The target is the ribosomal protein bS18 alanine N-acetyltransferase of Alphaproteobacteria, and the starting design is a 74-residue minibinder. All structures here are models, so read every effect on binding as a prediction.

Target: MSEIKIRDAAFARTYADIHSACFSHGWNESTMRQMLLMPGAVGLIAYNRDEPVGIVMYAYSPEQADIVTFGVLPPYRGKHVSDELIEESFRFLAEKGIKEVFLEVAVDNEHAIALYQRHGFKEVGRRPDYYVRGDVKTDAFVMRIEL

Starting design: VSPFEFASSPEAPPVELRPPNRRGYFSFHDLMSAMQSLGIDERSEFAEEFREALAHRRENQERILALLREARRR

Folding the sequences together gives this model.
């Protein structure tokens, strides 16, 4: 069981380290700090015995939030860390009066789509050629949940 | 396939943003990637103005594009 904490721009390095370990072209500390300084930004970090192992970041307005990024370190996948991050973030967002959450996800990311679906997200749109990896282009689903 | 990856980009994204979705705005992923590619100094007046525009990105599409173009010129 992980411990989920809200962490601000003082933790930008931690967000960047996890992001870079999760994604092939990670965002650096400066980019993370900029995001976390934005009005209506919030980030959460999952810890396993004081070790940071997962992140989620949101940008929100009075009624809507978008997931900006979400990742769990490879050794800690399949251990419900992502479910705990989503659950805790929804408690925070609901307390802020947020009524819906949006995200984009690669159409071929079957495991992430299944995670979002079991938490109540539904597909509401599709962005063509949204993700680029070398010569390969991949569409994104836009998914939404009403809190 | 990583079950917890939301975006995957093996190359640095271009400074030019992808076309907006049919609702007419850019994703936070595209905007954050563009900011990183342009090397915007987080402590600058420019970065502050950029963050304010991003807080209302749906209404500020033209302003965000203008800021990105200015950052390229610097």
């Amino acid at each position: 069981m992980s411990e989920i904490k809200i962490r601000d721009a003082a933790f930008a390095r931690t967000y960047a380290d996890i992001h870079s370990a999760c994604f092939s072209h990670g965002w650096n500390e400066s980019t993370m700090r900029q995001m976390l300084l934005m009005p209506g930004a919030v980030g959460l970090i999952a810890y396993n015995r004081d070790e940071p192992v997962g992140i989620v970041m949101y940008a929100y307005s009075p009624e809507q939030a978008d997931i900006v990024t979400f990742g769990v370190l490879p050794p800690y996948r399949g251990k419900h860390v992502s479910d705990e991050l989503i659950e805790e973030s929804f408690r925070f967002l609901a307390e802020k009066g947020i009524k819906e959450v949006f995200l984009e996800v690669a159409v071929d990311n079957e495991h992430a789509i299944a995670l979002y679906q079991r938490h109540g997200f539904k597909e509401v749109g599709r962005r063509p050629d949204y993700y680029v990896r070398g010569d390969v282009k991949t569409d994104a689903f836009v998914m939404r949940i009403e809190l | 396939v990583s079950p917890f990856e939301f975006a995957s980009s093996p190359e640095a994204p271009p400074v030019e943003l992808r076309p907006p979705n049919r609702r007419g705005y850019f994703s936070f992923h595209d905007l954050m990637s563009a900011m990183q590619s342009l090397g915007i100094d987080e402590r600058s007046e420019f970065a502050e103005e950029f963050r304010e525009a991003l807080a209302h990105r749906r209404e500020n599409q033209e302003r965000i594009l203008a800021l990105l173009r200015e950052a390229r010129r610097r």

The binder's long N-terminal loop lays Phe4 against the target's Val72 and Leu115, Phe6 against its Phe70 and Tyr116, and Arg18 against its Tyr130. The binder's first helix brings Phe28, Met32 and Gln36 to a surface that includes the target's Trp27, Met35 and Val68. Its second helix meets target Gln34 and Met38, and its third pairs Arg57 and Arg58 with target Asp66. This design is the first baseline, and a mutant that outscores the baseline replaces it.

P3A+E11P+R18I+R57H scores below the baseline. The model cannot place this mutant reliably. In the baseline, Pro3 leans on the target's Arg77 and His111, Glu11 only grazes His25, and the two arginines bond to the target's Asp129 backbone and Asp66. Losing those polar links could be costly, but the four substitutions cannot be separated here.

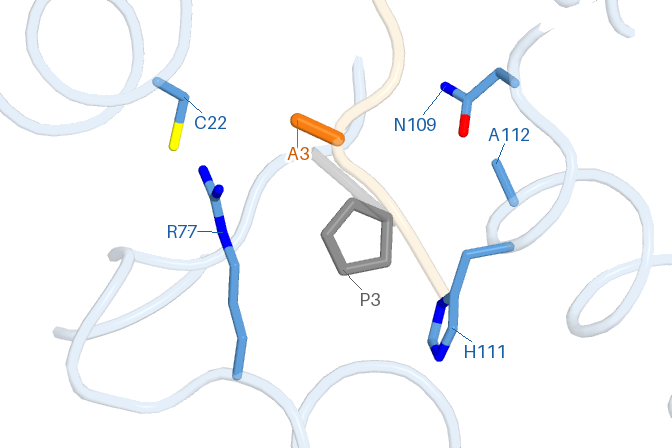
P3A near target Arg77, His111 and Ala112, with the old side chain gray, the new one orange and target residues blue. Only one of the repeated predictions is pictured each time, with dashes for its possible hydrogen bonds; some don't hold up in repeat predictions, and the text doesn't count them.

S8T scores level with the baseline. Loop residue Ser8 only brushes the target's Tyr131 and Val132, whereas threonine hydrogen-bonds to the backbone of target Val68 and touches Glu104. Binder Ala7 also gains a backbone bond to target Phe70. The added contacts bring no net gain, and serine stays.

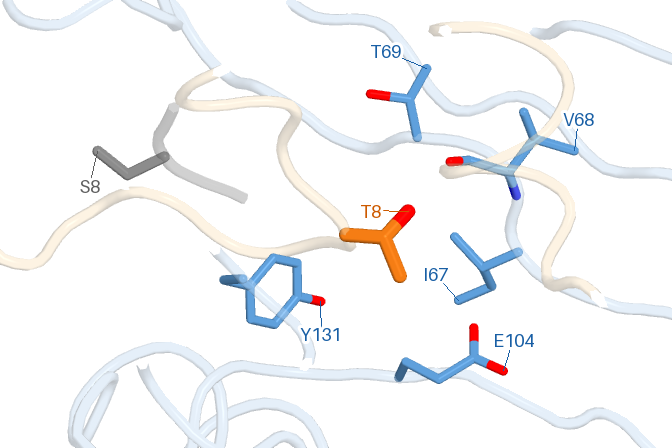
S8T beside target Val68 and Glu104.

R18I on its own scores below the baseline. Arginine at this loop position lies along the target's Tyr130 and hydrogen-bonds to the Asp129 backbone. Isoleucine is shorter and has no side-chain donor, which may be why the binding mode becomes uncertain. This substitution could also account for the first mutant's decline.

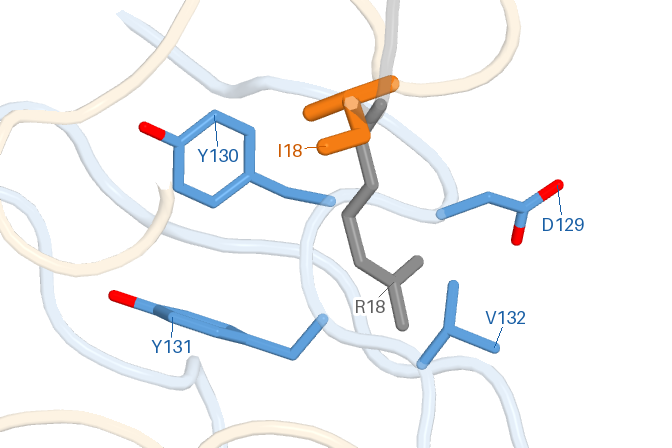
R18I beside target Asp129 and Tyr130.

With S8T+S9G, the score is essentially unchanged. Both loop serines make only glancing contact, and so do their replacements, now near the target's Phe23. The binder shifts and Phe4 leaves target Val72 and Ser82, without apparent cost. The baseline stands.

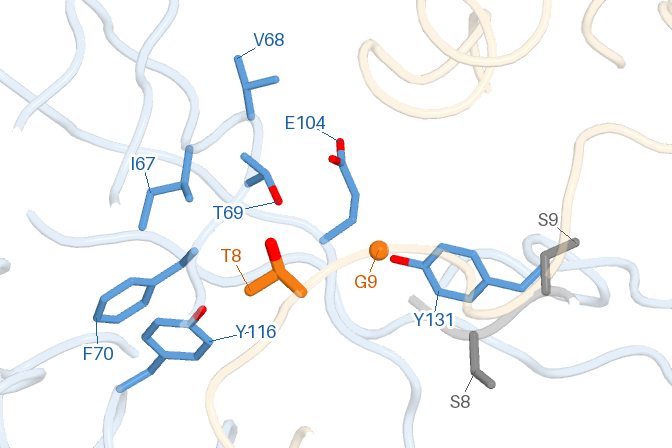
S8T+S9G with target Val68, Phe70 and Glu104.

F6E+E11W also ties with the baseline and is set aside. Phe6 gives up its place against the target's Thr69, Phe70 and Tyr116, and neither new residue finds a lasting partner. However, the binder repositions so that its Val1 meets target Thr69 and Phe70. The loop may be able to cover this patch in several ways, cushioning the loss of an aromatic ring.

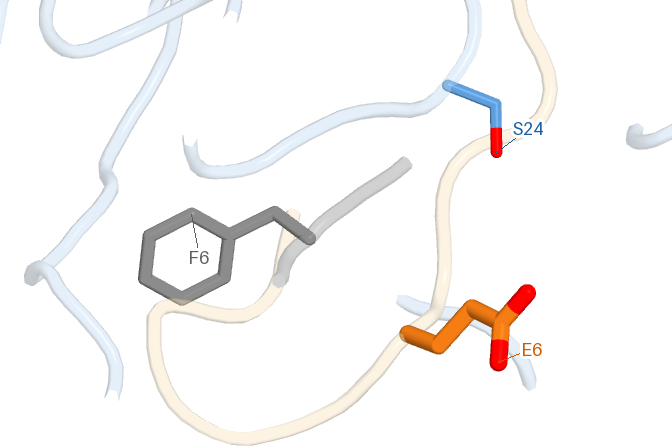
F6E near target Ser24.

P3A+S9G scores neither above nor below the baseline. Ala3 trades proline's contacts with the target's Arg77, His111 and Ala112 for a backbone hydrogen bond to Asn109, while binder Glu5 loses its own bond to that residue. Gly9 stays peripheral. Pro3 appears dispensable, but the pair is not kept.

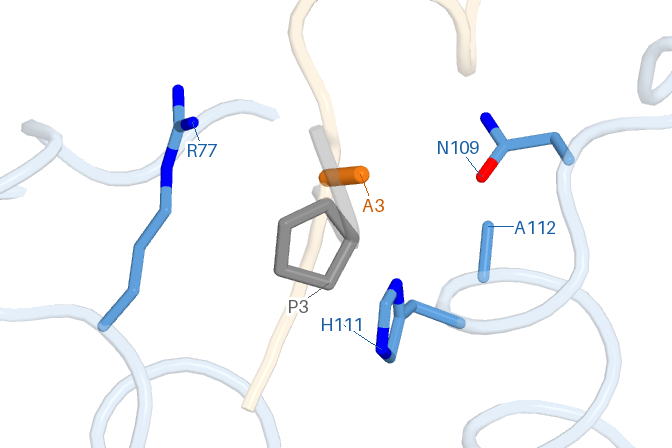
P3A with target Arg77, Asn109, His111 and Ala112.

A7L leaves the score about where it was. Loop residue Ala7 rests on the target's Tyr131, while the larger leucine only skims that ring and those of Phe23, Phe70 and Tyr116. The aromatic surroundings should suit leucine, but it does not settle firmly among them, and the baseline is retained.

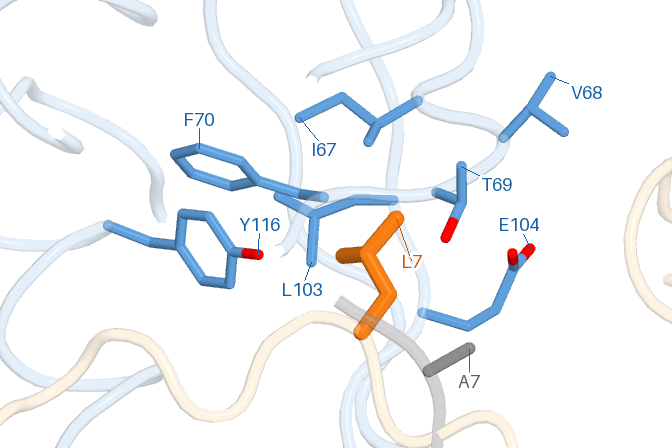
A7L near target Phe70 and Tyr116.

E5K+A47F falls below the baseline. Loop residue Glu5 had touched the target's Phe23 and bonded through its backbone to Asn109, while Ala47, in the second helix, had grazed Gln34. The mutant has no dependable docked position, so either the charge reversal or the added bulk could be responsible.

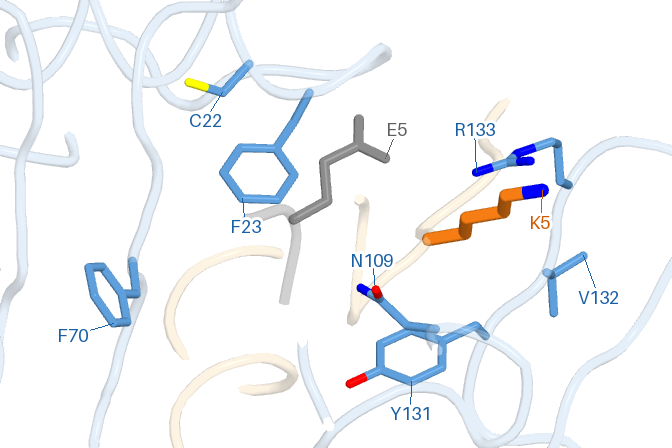
E5K near target Phe23, Asn109 and Arg133.

A7L+F28V scores above the baseline and replaces it. In the first helix, Phe28 had pressed against the target's Met38, Ala59, Val68 and charged Asp66. Valine keeps Ala59 and Val68 and picks up Met35, an entirely nonpolar set of neighbors. The binder shifts, adding a bond from its Pro20 backbone to target Arg127, while Leu7 remains loosely engaged. Since A7L alone was neutral, F28V probably supplies the gain, perhaps by fitting this hollow more comfortably, though it may need the leucine alongside it.

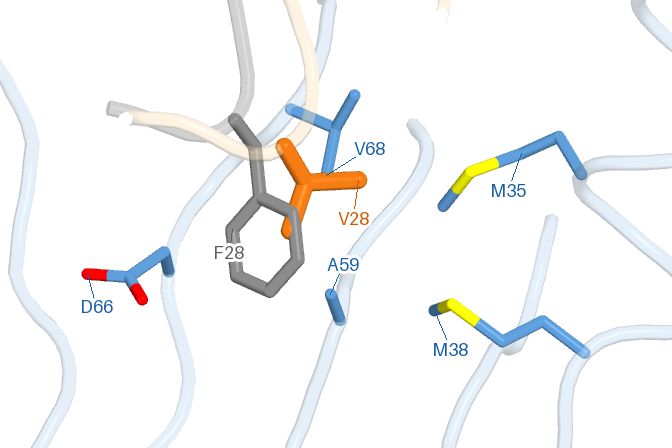
F28V among target Met35, Met38, Ala59, Asp66 and Val68.

S9G+S33N scores above this baseline, and both substitutions carry forward. Ser9, which had come to touch the target's Phe23 and hydrogen-bond to Thr69, becomes a glycine with no stable partner. In the first helix, Asn33 preserves serine's hydrogen bond to target Trp27. Binder Arg51 gains contact with target Met38, but other contacts disappear, so the interface does not clearly explain the improvement.

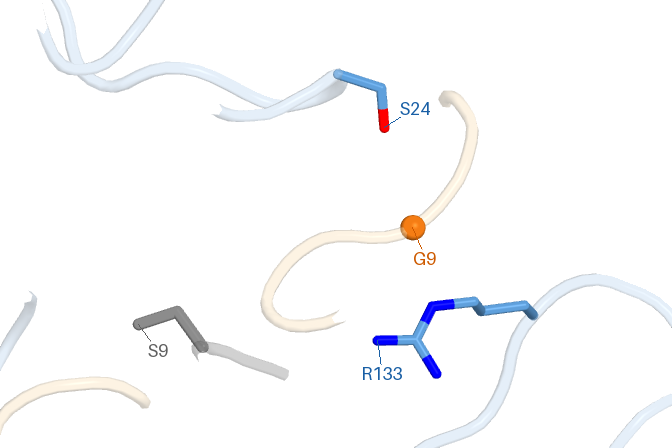
S9G near target Ser24 and Arg133.

For L7A+P20V+E42D+R57S, the score drops below the baseline. Leu7, by now against the target's Phe23, shrinks to a loosely placed alanine, and Val20 loses proline's faint contact with Arg127. The shorter Asp42 keeps the salt bridge to target Arg33 but misses Ser30 and Gln34, while Ser57 cannot reproduce arginine's bridge to Asp66. The binder also moves, pulling its Arg18 off target Tyr130. Any of these losses could contribute.

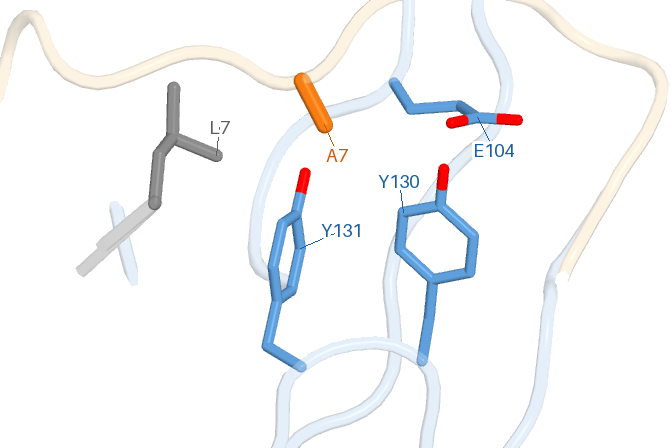
L7A with target Glu104, Tyr130 and Tyr131.

R57V alone scores far below the baseline. Arg57 reaches from the third helix to form a salt bridge with the target's Asp66, and with valine there the model finds no convincing placement. Valine lacks both charge and reach, and its branching is unfavorable in helices, so the damage may involve the binder's fold as well as the lost bridge.

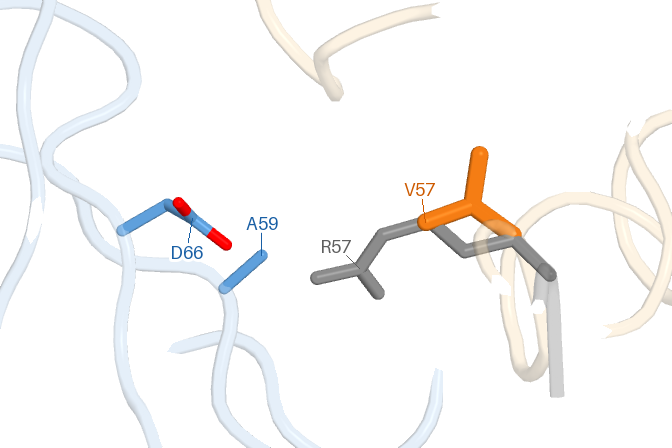
R57V beside target Ala59 and Asp66.

S8V+R23P+A55I+R57Q likewise lands far below the baseline. Ser8 had barely met the target's Phe23, and Ala55 had sat against its Pro39. Loop residue Arg23, which lies against target Phe102, had joined Arg57 in pairing with Asp66. Removing both positive charges plausibly explains why the complex is poorly defined, although the other substitutions may share the blame.

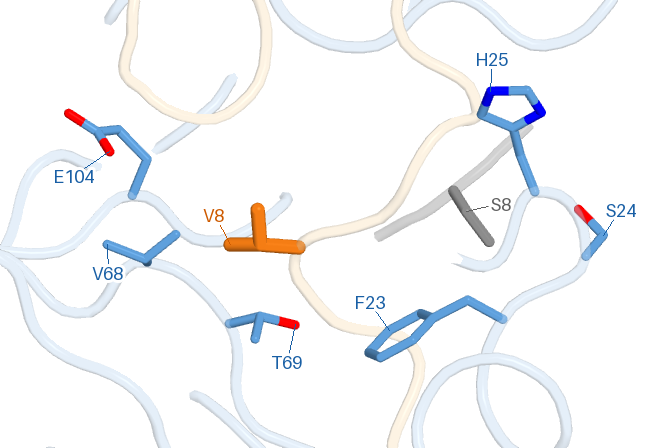
S8V near target Phe23, Thr69 and Glu104.

L54I scores above the baseline and is adopted. Both isomers rest against the target's Met38 from the second helix, so the contact stays hydrophobic while its shape changes. Binder Pro20 regains its backbone bond to target Arg127, and binder Met32 again touches target Thr31. Isoleucine may help by subtly reseating the binder.

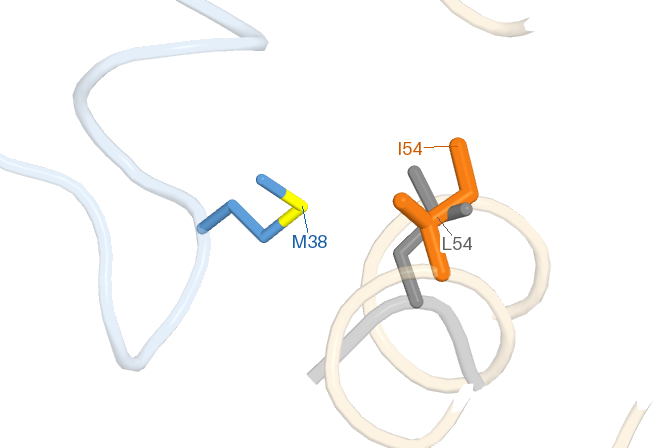
L54I against target Met38.

E5D+F6Y+Y25W+R57M scores far below the baseline. Glu5 has no steady partner at this stage, and Phe6 bonds to the target's Asn109 through its backbone, which tyrosine could also do. The other two substitutions remove the Tyr25 hydroxyl and the Arg57 charge, both directed at target Asp66. That double loss is a likely cause, but the mutant's placement is too uncertain to confirm it.

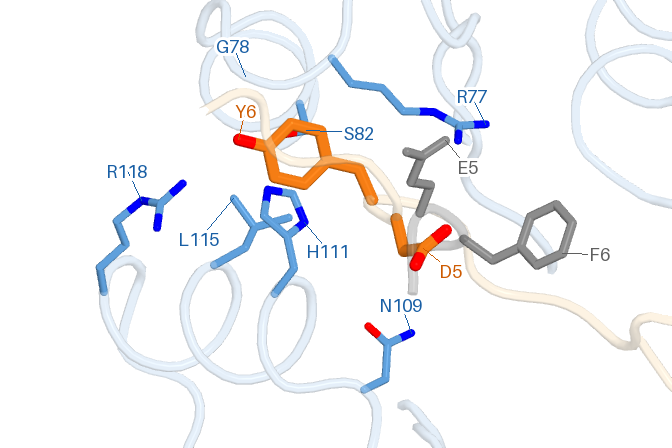
F6Y and E5D near target Arg77, Asn109 and His111.

S8T+P10G+E11P+E48R rises above the baseline, and all four substitutions are kept. Where Ser8 made only light contact, Thr8 nestles against the target's Ile67 and hydrogen-bonds to Tyr116 and the backbones of Phe70 and Glu104. Neighboring Leu7 also bonds to the Phe70 backbone. Gly10 drops proline's marginal contacts, and Pro11 exchanges glutamate's hold on target Phe23, Ser24 and His25 for Arg133. Position 48, in the second helix, has no steady target contact either way. S8T was neutral earlier, so the gain may depend on the surrounding glycines and proline letting the loop seat differently.

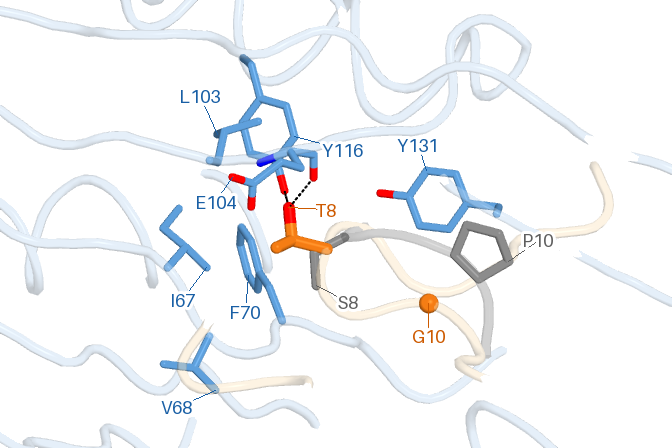
S8T and P10G with target Ile67, Phe70, Glu104 and Tyr116.

R23N+Y25W+E42Q+R57K scores below the baseline. Asn23 hydrogen-bonds to the target's Gln64 instead of bridging to Asp66, Trp25 loses tyrosine's bond to Asp66, and neutral Gln42 gives up the salt bridge to Arg33. Arg57 only grazes Asp66 in this baseline, and lysine makes no lasting contact. The combined loss of polar pairings probably outweighs the new contacts between binder Asp41 and target Ser30 and Thr31.

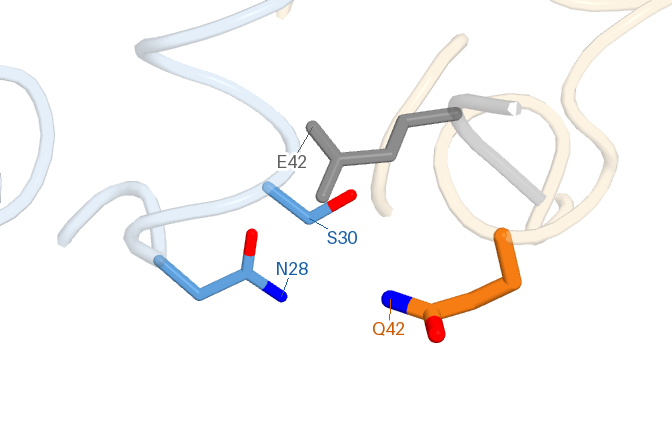
E42Q near target Asn28 and Ser30.

The best design overall carries A7L+S8T+S9G+P10G+E11P+F28V+S33N+E48R+L54I. It scores far above the starting design, and its interface is modeled with confidence.

Final design: VSPFEFLTGGPAPPVELRPPNRRGYFSVHDLMNAMQSLGIDERSEFAREFREAIAHRRENQERILALLREARRR

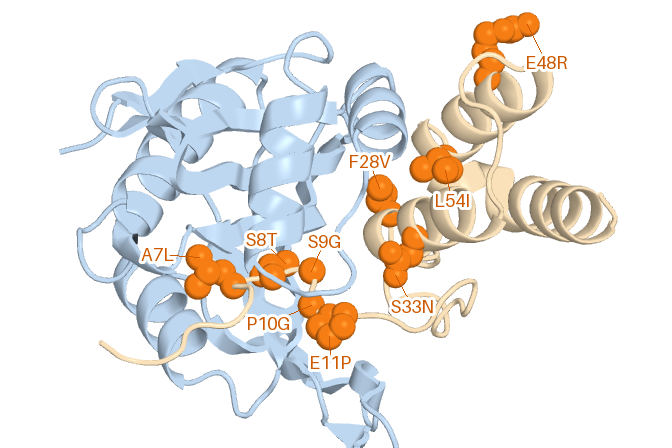
The final complex, with the target pale blue, the binder pale orange and the substituted side chains as orange spheres.

For this target, the predictions favor compact hydrophobic side chains at the helical contacts: binder Val28 against the target's Met35, Ala59 and Val68, and binder Ile54 against its Met38. Nearby, binder Met32, Asn33 and Gln36 hold target Trp27 through nonpolar contact and hydrogen bonds. The N-terminal loop tolerates more variation, but does best with Leu7 and Thr8 bonded to the target's Phe70 backbone and followed by two glycines and a proline, a combination whose benefit cannot be assigned to one residue.

The predictions also favor keeping the polar partners: binder Arg18 at target Tyr130, binder Glu42 at target Arg33, and binder Arg23, Tyr25 and Arg57 around target Asp66. The evidence is most direct for Arg18 and Arg57, where single substitutions lower the score. Every mutant that replaces Arg57 scores below its baseline, even though that residue's salt bridge fades in the final model. Avoid swapping these arginines for short hydrophobic residues or stripping Asp66 of its partners, and do not assume that a bigger side chain or an added contact will improve predicted binding.